Fitting an antibody to a charged and greasy patch on Ap4A hydrolase

A surface that mixes exposed hydrocarbon with charged side chains makes conflicting demands. The greasy parts favor a close-fitting cover, while the charged parts need polar partners if they are to give up their water. This site on diadenosine tetraphosphate (Ap4A) hydrolase from Burkholderiales is such a surface, with valines, isoleucine and proline among arginines, histidines and acids. The binder is an antibody Fv. None of these designs has been made or tested, and all structures and binding effects are predictions.

Target sequence: MHEAPKFRVICAAEAGFPAFYRLVWREHVREFSDLDKEDRMLCMEAVTAVEQGMRELLAPSKINLATLGNVVPHLHWHVIARYDWDSHFPGPVWAGAQRERAQAREAEVAAKLPALETRIIERLRSI

Starting design: VH: EVQLVESGGDLVKPGGSLKLSCAASRFTFSDDVESWVRQTPDKRLEWVATIDQLLEVTYYPDSVKGRFTISRDNAKNTLYLQMSSLRSEDTAMYYCARQNSYVMEYWGQGTSVTVSS VL: DVVMTQTPLSLPVSLGDQASISCRSSQSLLDKYGDNLLHWYLQKPGQSPKVLMYKASNRASGVSDRFSGSGSGTDFTLKISRVEAEDLGVYFCSQDNGKSVTFGAGTKLELK

In silico complex, binder last:
């Protein structure tokens, strides 16, 4: 959804989690500490911009931030809107589901994504 | 544990098209790197497509580039391989595989494709 | 293109033998973090391939310590200290650099 000189932001389109974004570093580095200080700060400002857009437009119960990266060992940050009605709350999205998916509520969130992505891009341009 | 099940293999004539599916039996997240690998009648393994949802890229070897398309439907948790302009040398058992840190850790049981007059 | 060359293509053994399989790549498989992106798969008769070793020397979950992998850069070796009947099948090495995957031709481990 957005391309920057040192990173990109993508929507992961996860089933059950309509607002699931990743900030993906362009240069191949494995760990966050492989970045120099300037790049670590830039990365965290970009992650913050994504989170702020989500909070403003989606009103999630919580934002989850995580790097993880065992499956693809290339630096990325997950930025995930969590709702107390989502199928895994309060567990992490990588754990077992605790309830049935609320597809109508998921669709309401998904309908807001175009406006969200516009807001995220605006915020990313000002960091 | 992830289980992968391929389907859609068939007998087709040269020049034909076929779409293979790979369904995961458990929920998986879209940070997956997934591939199609085929085993030809001489038992050689040939990689034919990879989709990397993190980098938002697809990769193909020259032998199938332009003829095969890998895609994924995350709502259905299903991986696809669209094959067109099929040739006799595309005859093989087609496996889907899920990668973990550059390793194809999970493989399906395969679906058979035969391209013959 | 990376070319993977396995030798031998057929390896007849008796149970209890030590076995050694070679895999050579046309390009270095060593990445900038010191990992060799070389993997070994075993395909038993009638089954799909299963990962045996990853990043040259690491055993996959559930793999016997009778298996060991070594090598770096372009030359790699898989060793089986004492061959058992369950080890019979075809061994494939592969490279996977995240952009392409190449398999060796396979080594069939079979009884004499």
């Amino acid at each position: 959804m957005h391309e920057a000189p040192k990173f990109r932001v993508i929507c992961a389109a996860e089933a059950g989690f309509p607002a699931f974004y990743r900030l993906v570093w362009r240069e191949h580095v494995r760990e966050f500490s492989d970045l120099d200080k300037e790049d670590r700060m830039l990365c965290m400002e970009a992650v913050t911009a994504v989170e702020q857009g989500m909070r403003e437009l989606l009103a999630p119960s919580k934002i989850n931030l995580a790097t993880l990266g065992n499956v693809v060992p290339h630096l990325h940050w997950h930025v995930i809107a969590r709702y107390d009605w989502d199928s895994h709350f309060p567990g992490p999205v990588w754990a077992g589901a605790q309830r049935e998916r609320a597809q109508a509520r998921e669709a309401e969130v998904a309908a807001k994504l175009p406006a969200l992505e516009t807001r995220i891009i605006e915020r990313l341009r000002s960091i | 544990e992830v289980q992968l099940v391929e389907s859609g293999g068939d007998l087709v004539k040269p020049g034909g098209s076929l779409k293979l599916s790979c369904a995961a039996s458990r929920f998986t997240f879209s940070d997956d790197v997934e591939s199609w690998v085929r085993q030809t009648p001489d038992k050689r393994l040939e990689w034919v497509a990879t989709i990397d949802q993190l980098l938002e890229v697809t990769y193909y070897p020259d032998s199938v580039k332009g003829r095969f398309t890998i895609s994924r439907d995350n709502a259905k948790n299903t991986l696809y391989l669209q094959m067109s302009s099929l040739r006799s040398e595309d005859t093989a058992m087609y496996y889907c595989a899920r990668q973990n840190s550059y390793v194809m850790e999970y493989w399906g049981q395969g679906t058979s494709v035969t391209v013959s007059s | 293109d990376v070319v993977m060359t396995q030798t031998p293509l057929s390896l007849p053994v008796s149970l209890g033998d030590q076995a050694s399989i070679s895999c050579r790549s046309s390009q270095s498989l060593l990445d900038k973090y010191g990992d060799n992106l070389l993997h070994w798969y075993l395909q038993k008769p009638g089954q799909s391939p299963k990962v045996l070793m990853y990043k040259a020397s690491n055993r996959a979950s559930g793999v016997s310590d009778r298996f060991s992998g070594s090598g770096s850069g372009t030359d790699f070796t898989l060793k089986i200290s004492r061959v058992e009947a369950e080890d019979l099948g075809v061994y494939f090495c592969s490279q996977d650099n995240g952009k392409s995957v190449t398999f060796g031709a396979g080594t069939k481990l079979e009884l004499k």

Numbering runs sequentially along each chain instead of following an antibody scheme. Binder residues are marked heavy or light, and unmarked residues belong to the target. Each trial modifies the best design so far and is compared with it.

Problem: What happens when trial 1 combines heavy p.Glu56Gly, heavy p.Tyr102Phe and light p.Lys32Ser?

Solution: The set is expected to hurt binding. Originally, heavy Glu56 rests against Ile10, heavy Tyr102 against Pro73, and light Lys32 hydrogen bonds to the His28 backbone. Each replacement removes side-chain atoms, but the variant has no reliable docked structure to show which loss matters.

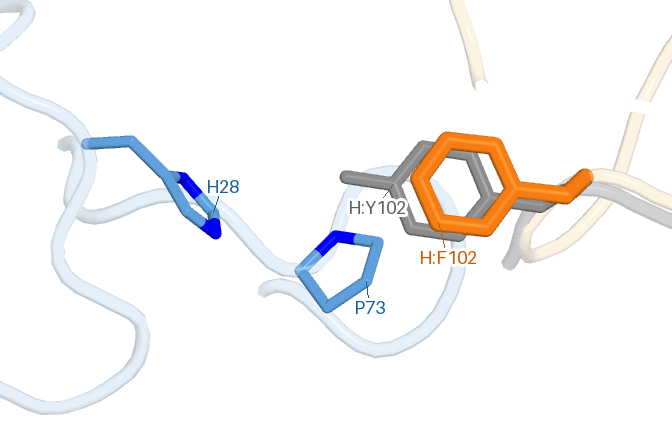
Heavy p.Tyr102Phe near target His28 and Pro73, with the old side chain gray, the new one orange and target residues blue. Throughout, dashed lines are the polar contacts of just the one model drawn; some don't hold up in repeat predictions, and the text doesn't count them.

Problem: How do heavy p.Asp31Glu, heavy p.Glu56Asp and light p.Asp31Gln fare in trial 2?

Solution: These are expected to hurt, and their placement is uncertain. Heavy Asp31 only grazes the target around Arg22, and light Asp31 grazes Arg30. Shortening heavy Glu56 may cost packing on Ile10, while neutralizing light Asp31 may weaken attraction to Arg30.

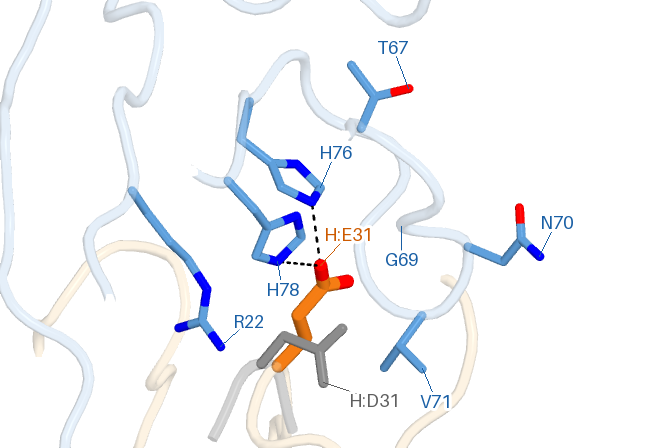
Heavy p.Asp31Glu among target Arg22, Asn70, Val71 and His76.

Problem: What does heavy p.Leu54Val do in trial 3, in the second heavy-chain binding loop (CDR-H2)?

Solution: It is expected to help greatly and is carried forward. Leucine sits against Val24, Val72 and His76, whereas valine keeps Val72 and His76 and trades Val24 for Arg22. The backbone of heavy Gln53 gains a hydrogen bond to Arg22, and heavy Leu55 reaches Val72. The shorter side chain probably lets the whole loop settle more snugly.

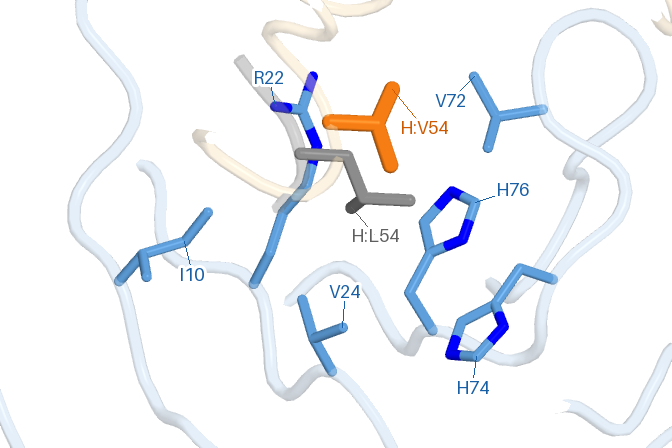
Heavy p.Leu54Val with target Arg22, Val24, Val72 and His76.

Problem: Does light p.Ala56Val, in CDR-L2, matter in trial 4?

Solution: Predicted binding hardly moves, so alanine stays. Neither side chain keeps in touch with the target. The neighboring light Lys55 comes close to the like-charged Arg30, with no evident net cost.

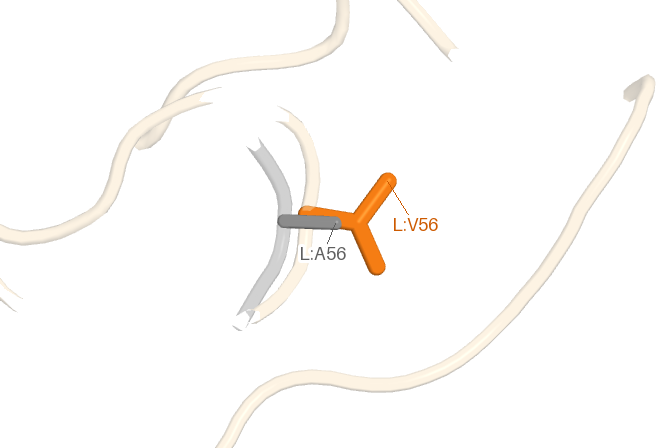
Light p.Ala56Val, with no target residue near enough to draw.

Problem: What comes of heavy p.Glu56Lys, heavy p.Ser101Val and light p.Tyr33Arg in trial 5?

Solution: They are expected to hurt badly, and no dependable complex emerges. Heavy Glu56 lies on Ile10, heavy Ser101 hydrogen bonds to the Asn70 and Val71 backbones, and light Tyr33 engages Arg30 and Asp34. Valine lacks serine's hydroxyl, and the new positive charges may be repelled by Arg8 and Arg30.

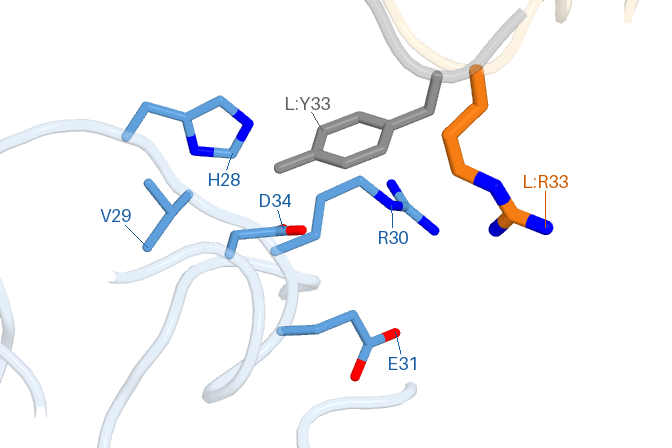
Light p.Tyr33Arg beside target His28, Arg30, Glu31 and Asp34.

Problem: What is the effect of heavy p.Gln53Val in trial 6?

Solution: It is expected to make little difference and is not kept. Glutamine's backbone hydrogen bond to Arg22 gives way to a glancing contact, which suggests that this bond is dispensable.

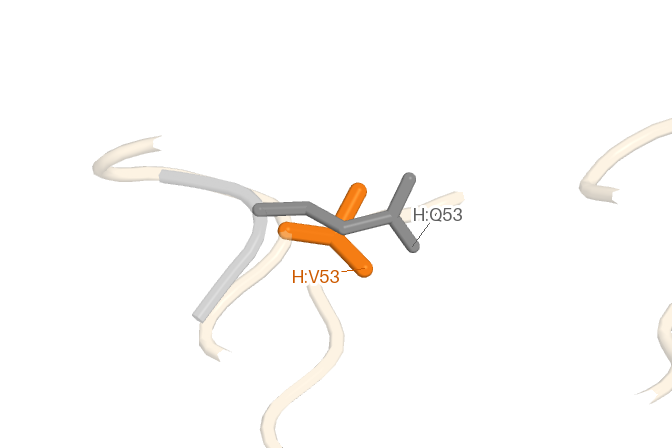
Heavy p.Gln53Val, with no target residue within drawing range.

Problem: Where do heavy p.Asp31Tyr, heavy p.Val33Ile and light p.Asp35Ser lead in trial 7?

Solution: This combination is expected to hurt severely. Heavy Asp31 brushes Arg22 and Val71, heavy Val33 brushes Val71 and Val72, and light Asp35 forms a salt bridge with Arg30. Serine cannot supply that charge, and the larger residues may crowd the target, though the variant cannot be placed well enough to tell.

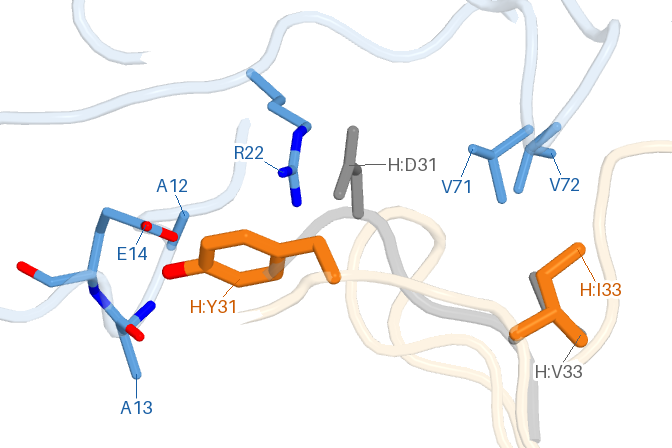
Heavy p.Asp31Tyr and p.Val33Ile laid onto the earlier design's pose, near target Glu14, Arg22, Val71 and Val72.

Problem: How does trial 8 turn out, with heavy p.Glu56Met, light p.Lys32Gly and light p.Gly34Tyr?

Solution: The set is expected to help and becomes the best design so far. Heavy Met56 lies on Ile10 as glutamate did, but offers it an uncharged, greasy partner. Light Gly32 gives up lysine's hold on His28. Where light Gly34 had no lasting contact, tyrosine spreads over the target's Arg30, Glu31 and Asp34 and hydrogen bonds to Asp34.

Elsewhere, light Tyr33 releases Arg30, and heavy Ser30 loses its backbone bond to Glu14. The heavy Val54 backbone now bonds to Arg22, heavy Leu55 meets His76, and heavy Tyr102 bonds to the Pro73 backbone. The gain cannot be assigned to any single replacement.

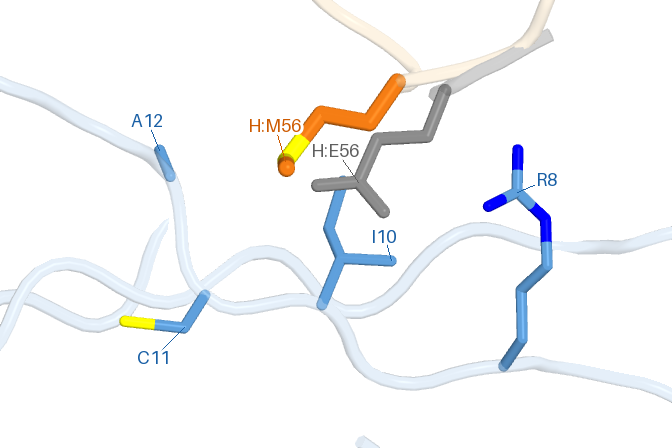
Heavy p.Glu56Met next to target Arg8, Ile10, Cys11 and Ala12.

Problem: What do heavy p.Asp52Asn, p.Met56Asp and p.Val57Lys bring to trial 9?

Solution: They are expected to hurt a great deal. Heavy Asp56 swaps packing on Ile10 for a salt bridge with Arg8. Heavy Asn52 skims Val72 as before, and heavy Lys57 loses valine's faint contact with Arg8. The binder shifts, so that heavy Val54 loses its bond to Arg22 and heavy Leu55 leaves Val24 and Val72. New contacts, including heavy Asp31 with His76, apparently cannot repay that disruption.

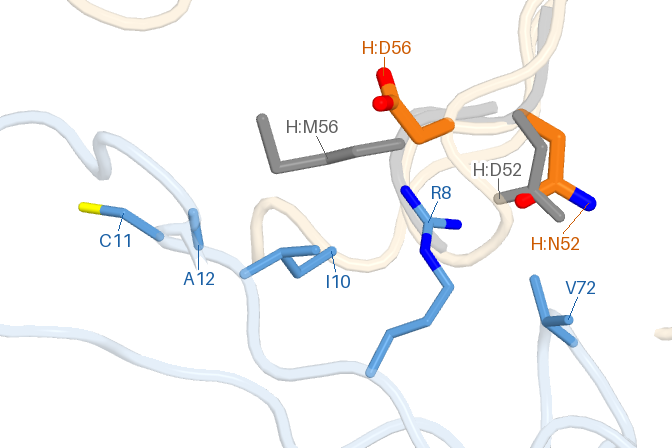
Heavy p.Met56Asp and p.Asp52Asn with target Arg8, Ile10 and Val72.

Problem: What about light p.Gly98Leu, in CDR-L3, for trial 10?

Solution: On its own it is expected to hurt sharply. Neither residue holds a contact with the target, so the effect seems indirect, perhaps because the loop needs glycine's flexibility or small size. Light Tyr33 returns to Arg30 and Asp34, but heavy Leu55 leaves His76, heavy Tyr102 loses its bond to Pro73, and light Asp31 loses its bond to His28.

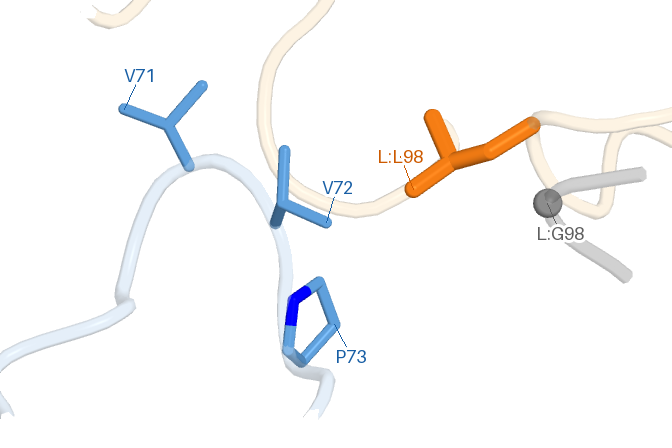
Light p.Gly98Leu with target Val71, Val72 and Pro73.

Problem: How does the design respond in trial 11 to heavy p.Ser30Asn, heavy p.Val57Asp and light p.Tyr34Glu?

Solution: The trio is expected to hurt. Heavy Asn30 still bonds to Glu14, now through its backbone, and heavy Asp57 turns a faint contact with Arg8 into a salt bridge. Light Glu34, however, loses tyrosine's whole footprint, plausibly because it lacks the ring and faces target acids. The contacts lost elsewhere in trial 10 disappear again.

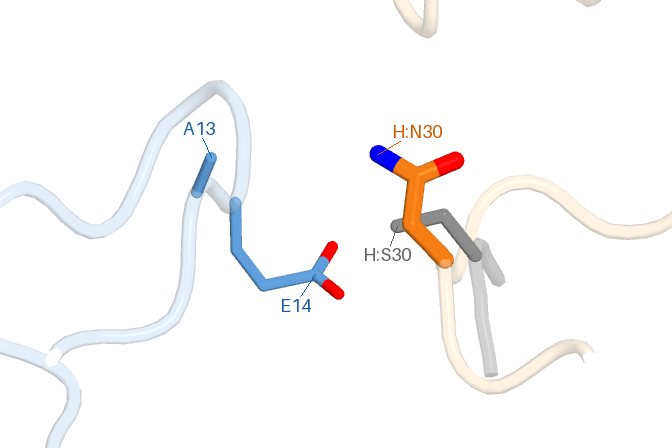
Heavy p.Ser30Asn beside target Ala13 and Glu14.

Problem: What follows from heavy p.Leu55Phe, heavy p.Met56Leu and light p.Tyr34Phe in trial 12?

Solution: Together they are expected to hurt badly, leaving the docking unresolved. Heavy Leu55 nestles among Val24, Val72, His74 and His76, where a ring may not fit. Leucine may meet Ile10 differently from heavy Met56, and light Phe34 has no hydroxyl to offer the target's Asp34.

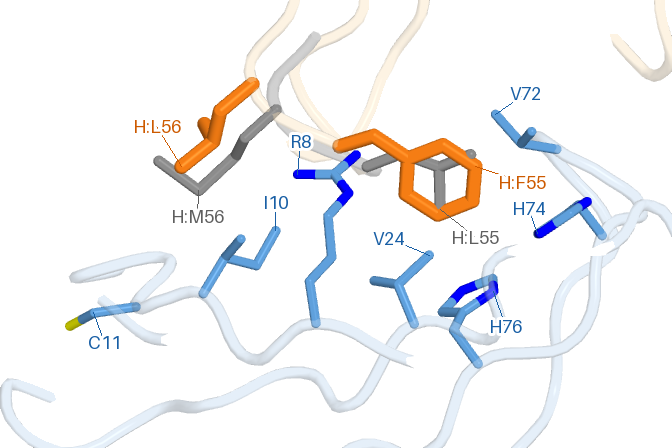
Heavy p.Leu55Phe and p.Met56Leu among target Ile10, Val24, Val72, His74 and His76.

Problem: What is the result of heavy p.Leu55Ile, heavy p.Tyr102Val and light p.Leu37Ile in trial 13?

Solution: These are expected to hurt considerably, with no trustworthy binding geometry. Isoleucine branches closer to the backbone than heavy Leu55 and may fit its pocket poorly. Valine removes the ring and hydroxyl that heavy Tyr102 presents to Pro73. Light Leu37 only skims Arg30, and its share is unknown.

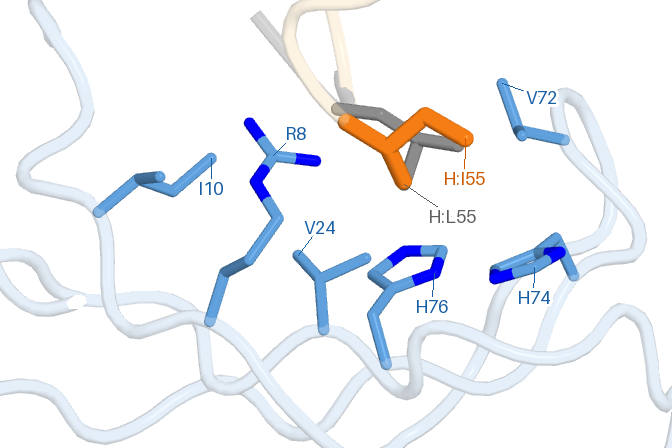
Heavy p.Leu55Ile with target Val24, Val72, His74 and His76.

Problem: How does heavy p.Ser101Ile, in CDR-H3, play out in trial 14?

Solution: This replacement is expected to hurt greatly. Serine lies against Pro73 and pairs backbone to backbone with Val71, whereas isoleucine merely grazes Asn70, Val71 and Pro73. Heavy Tyr102 also loses its bond to Pro73, and contacts with His76 and His28 lapse. Branched bulk probably holds the backbones apart, which would fit the valine in trial 5 too.

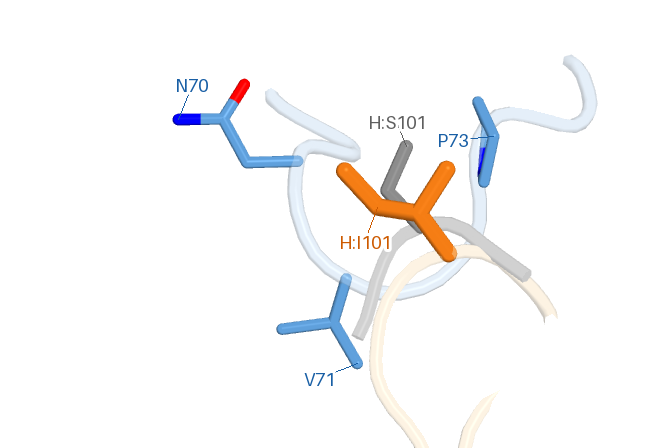
Heavy p.Ser101Ile beside target Asn70, Val71 and Pro73.

Problem: What does trial 15 show for heavy p.Phe29Tyr, p.Val33Leu and p.Leu55Gly?

Solution: The group is expected to hurt severely and yields no credible complex. Heavy Phe29 lies against Glu14, Phe20, Val93 and Trp94, a largely greasy spot that may not welcome a hydroxyl. Heavy Leu33 adds bulk where valine brushes Val71 and Val72, and heavy Gly55 would leave leucine's pocket empty.

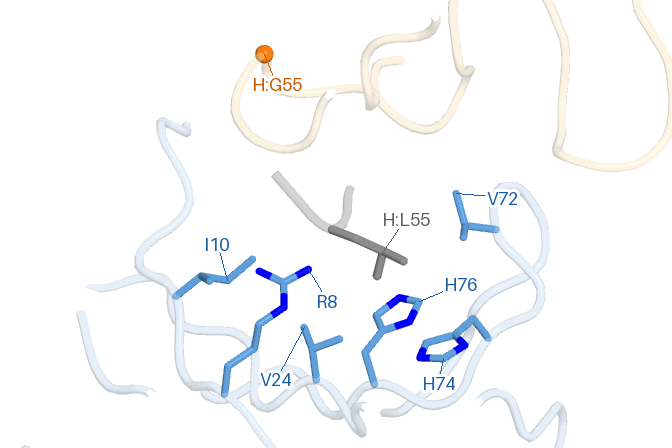
Heavy p.Leu55Gly laid onto the earlier design's pose, among target Val24, Val72, His74 and His76.

Problem: What does heavy p.Tyr102Lys do in trial 16?

Solution: It is expected to hurt badly, even alone, and the binder no longer docks convincingly. Tyrosine covers Pro73 and hydrogen bonds to its backbone. Aromatic rings pair well with proline, and a flexible, charged lysine is probably a poor substitute.

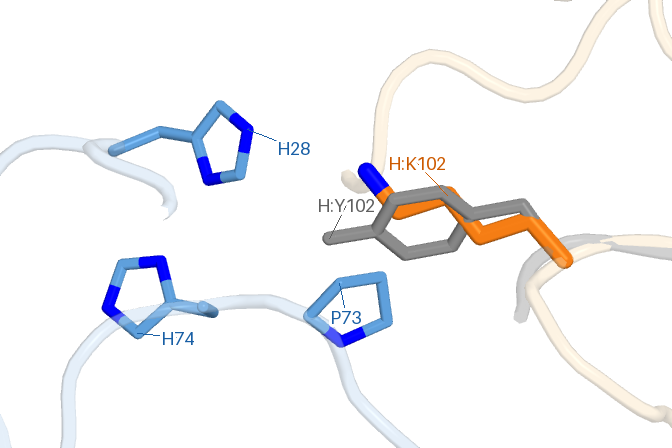
Heavy p.Tyr102Lys laid onto the earlier design's pose, near target His28, Pro73 and His74.

Problem: How do heavy p.Gln53Glu, light p.Tyr33Asp and light p.Ala56Val fare in trial 17?

Solution: They are expected to help and are kept. The contacts do not explain why: heavy position 53 only grazes Arg22 before and after, neither light position holds the target, and heavy Ser30 loses its bond to Glu14. The added acids may attract Arg22 and Arg30 from a distance. Light Val56 made little difference alone in trial 4.

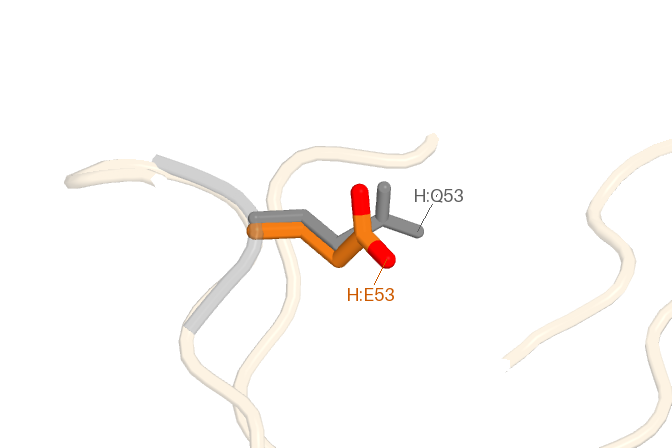
Heavy p.Gln53Glu, with no target residue close enough to show.

The best design overall carries the replacements from trials 3, 8 and 17. Its interface is confidently modelled, and it is predicted to bind far better than the starting design.

Final design: VH: EVQLVESGGDLVKPGGSLKLSCAASRFTFSDDVESWVRQTPDKRLEWVATIDEVLMVTYYPDSVKGRFTISRDNAKNTLYLQMSSLRSEDTAMYYCARQNSYVMEYWGQGTSVTVSS VL: DVVMTQTPLSLPVSLGDQASISCRSSQSLLDGDYDNLLHWYLQKPGQSPKVLMYKVSNRASGVSDRFSGSGSGTDFTLKISRVEAEDLGVYFCSQDNGKSVTFGAGTKLELK

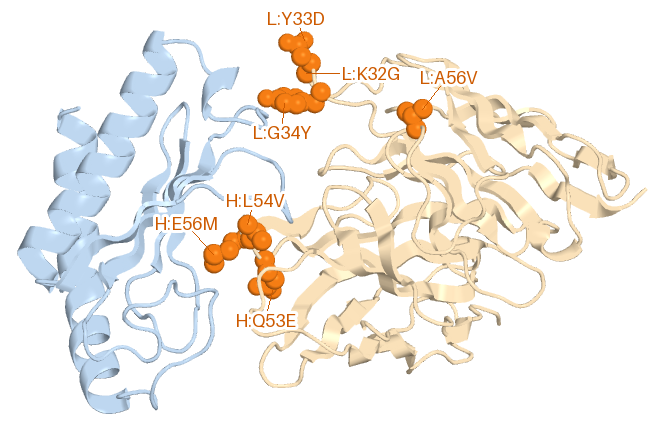
The final complex, with the target pale blue, the binder pale orange and side chains that differ from the start as orange spheres.

The predictions favor closely fitted hydrophobic side chains in CDR-H2: compact heavy Val54 against Arg22, Val72 and His76, heavy Leu55 in the neighboring pocket, and heavy Met56 on Ile10. Backbone hydrogen bonds to Arg22 and Arg8 anchor this loop. In CDR-H3, they favor small heavy Ser101 pairing with Val71 and aromatic heavy Tyr102 over Pro73. Heavy Phe29 rests on Trp94.

Around the charged residues, the favored design places light Tyr34 across Arg30, Glu31 and Asp34, light Asp31 and light Asp35 in salt bridges with Arg30, and heavy Asp31 in one with Arg22. The clearest things to avoid are branched bulk at heavy position 101, lysine at heavy position 102 and leucine in place of light Gly98. Combined replacements also argue, less directly, against reshaping heavy Leu55 or giving up packing for a salt bridge to Arg8.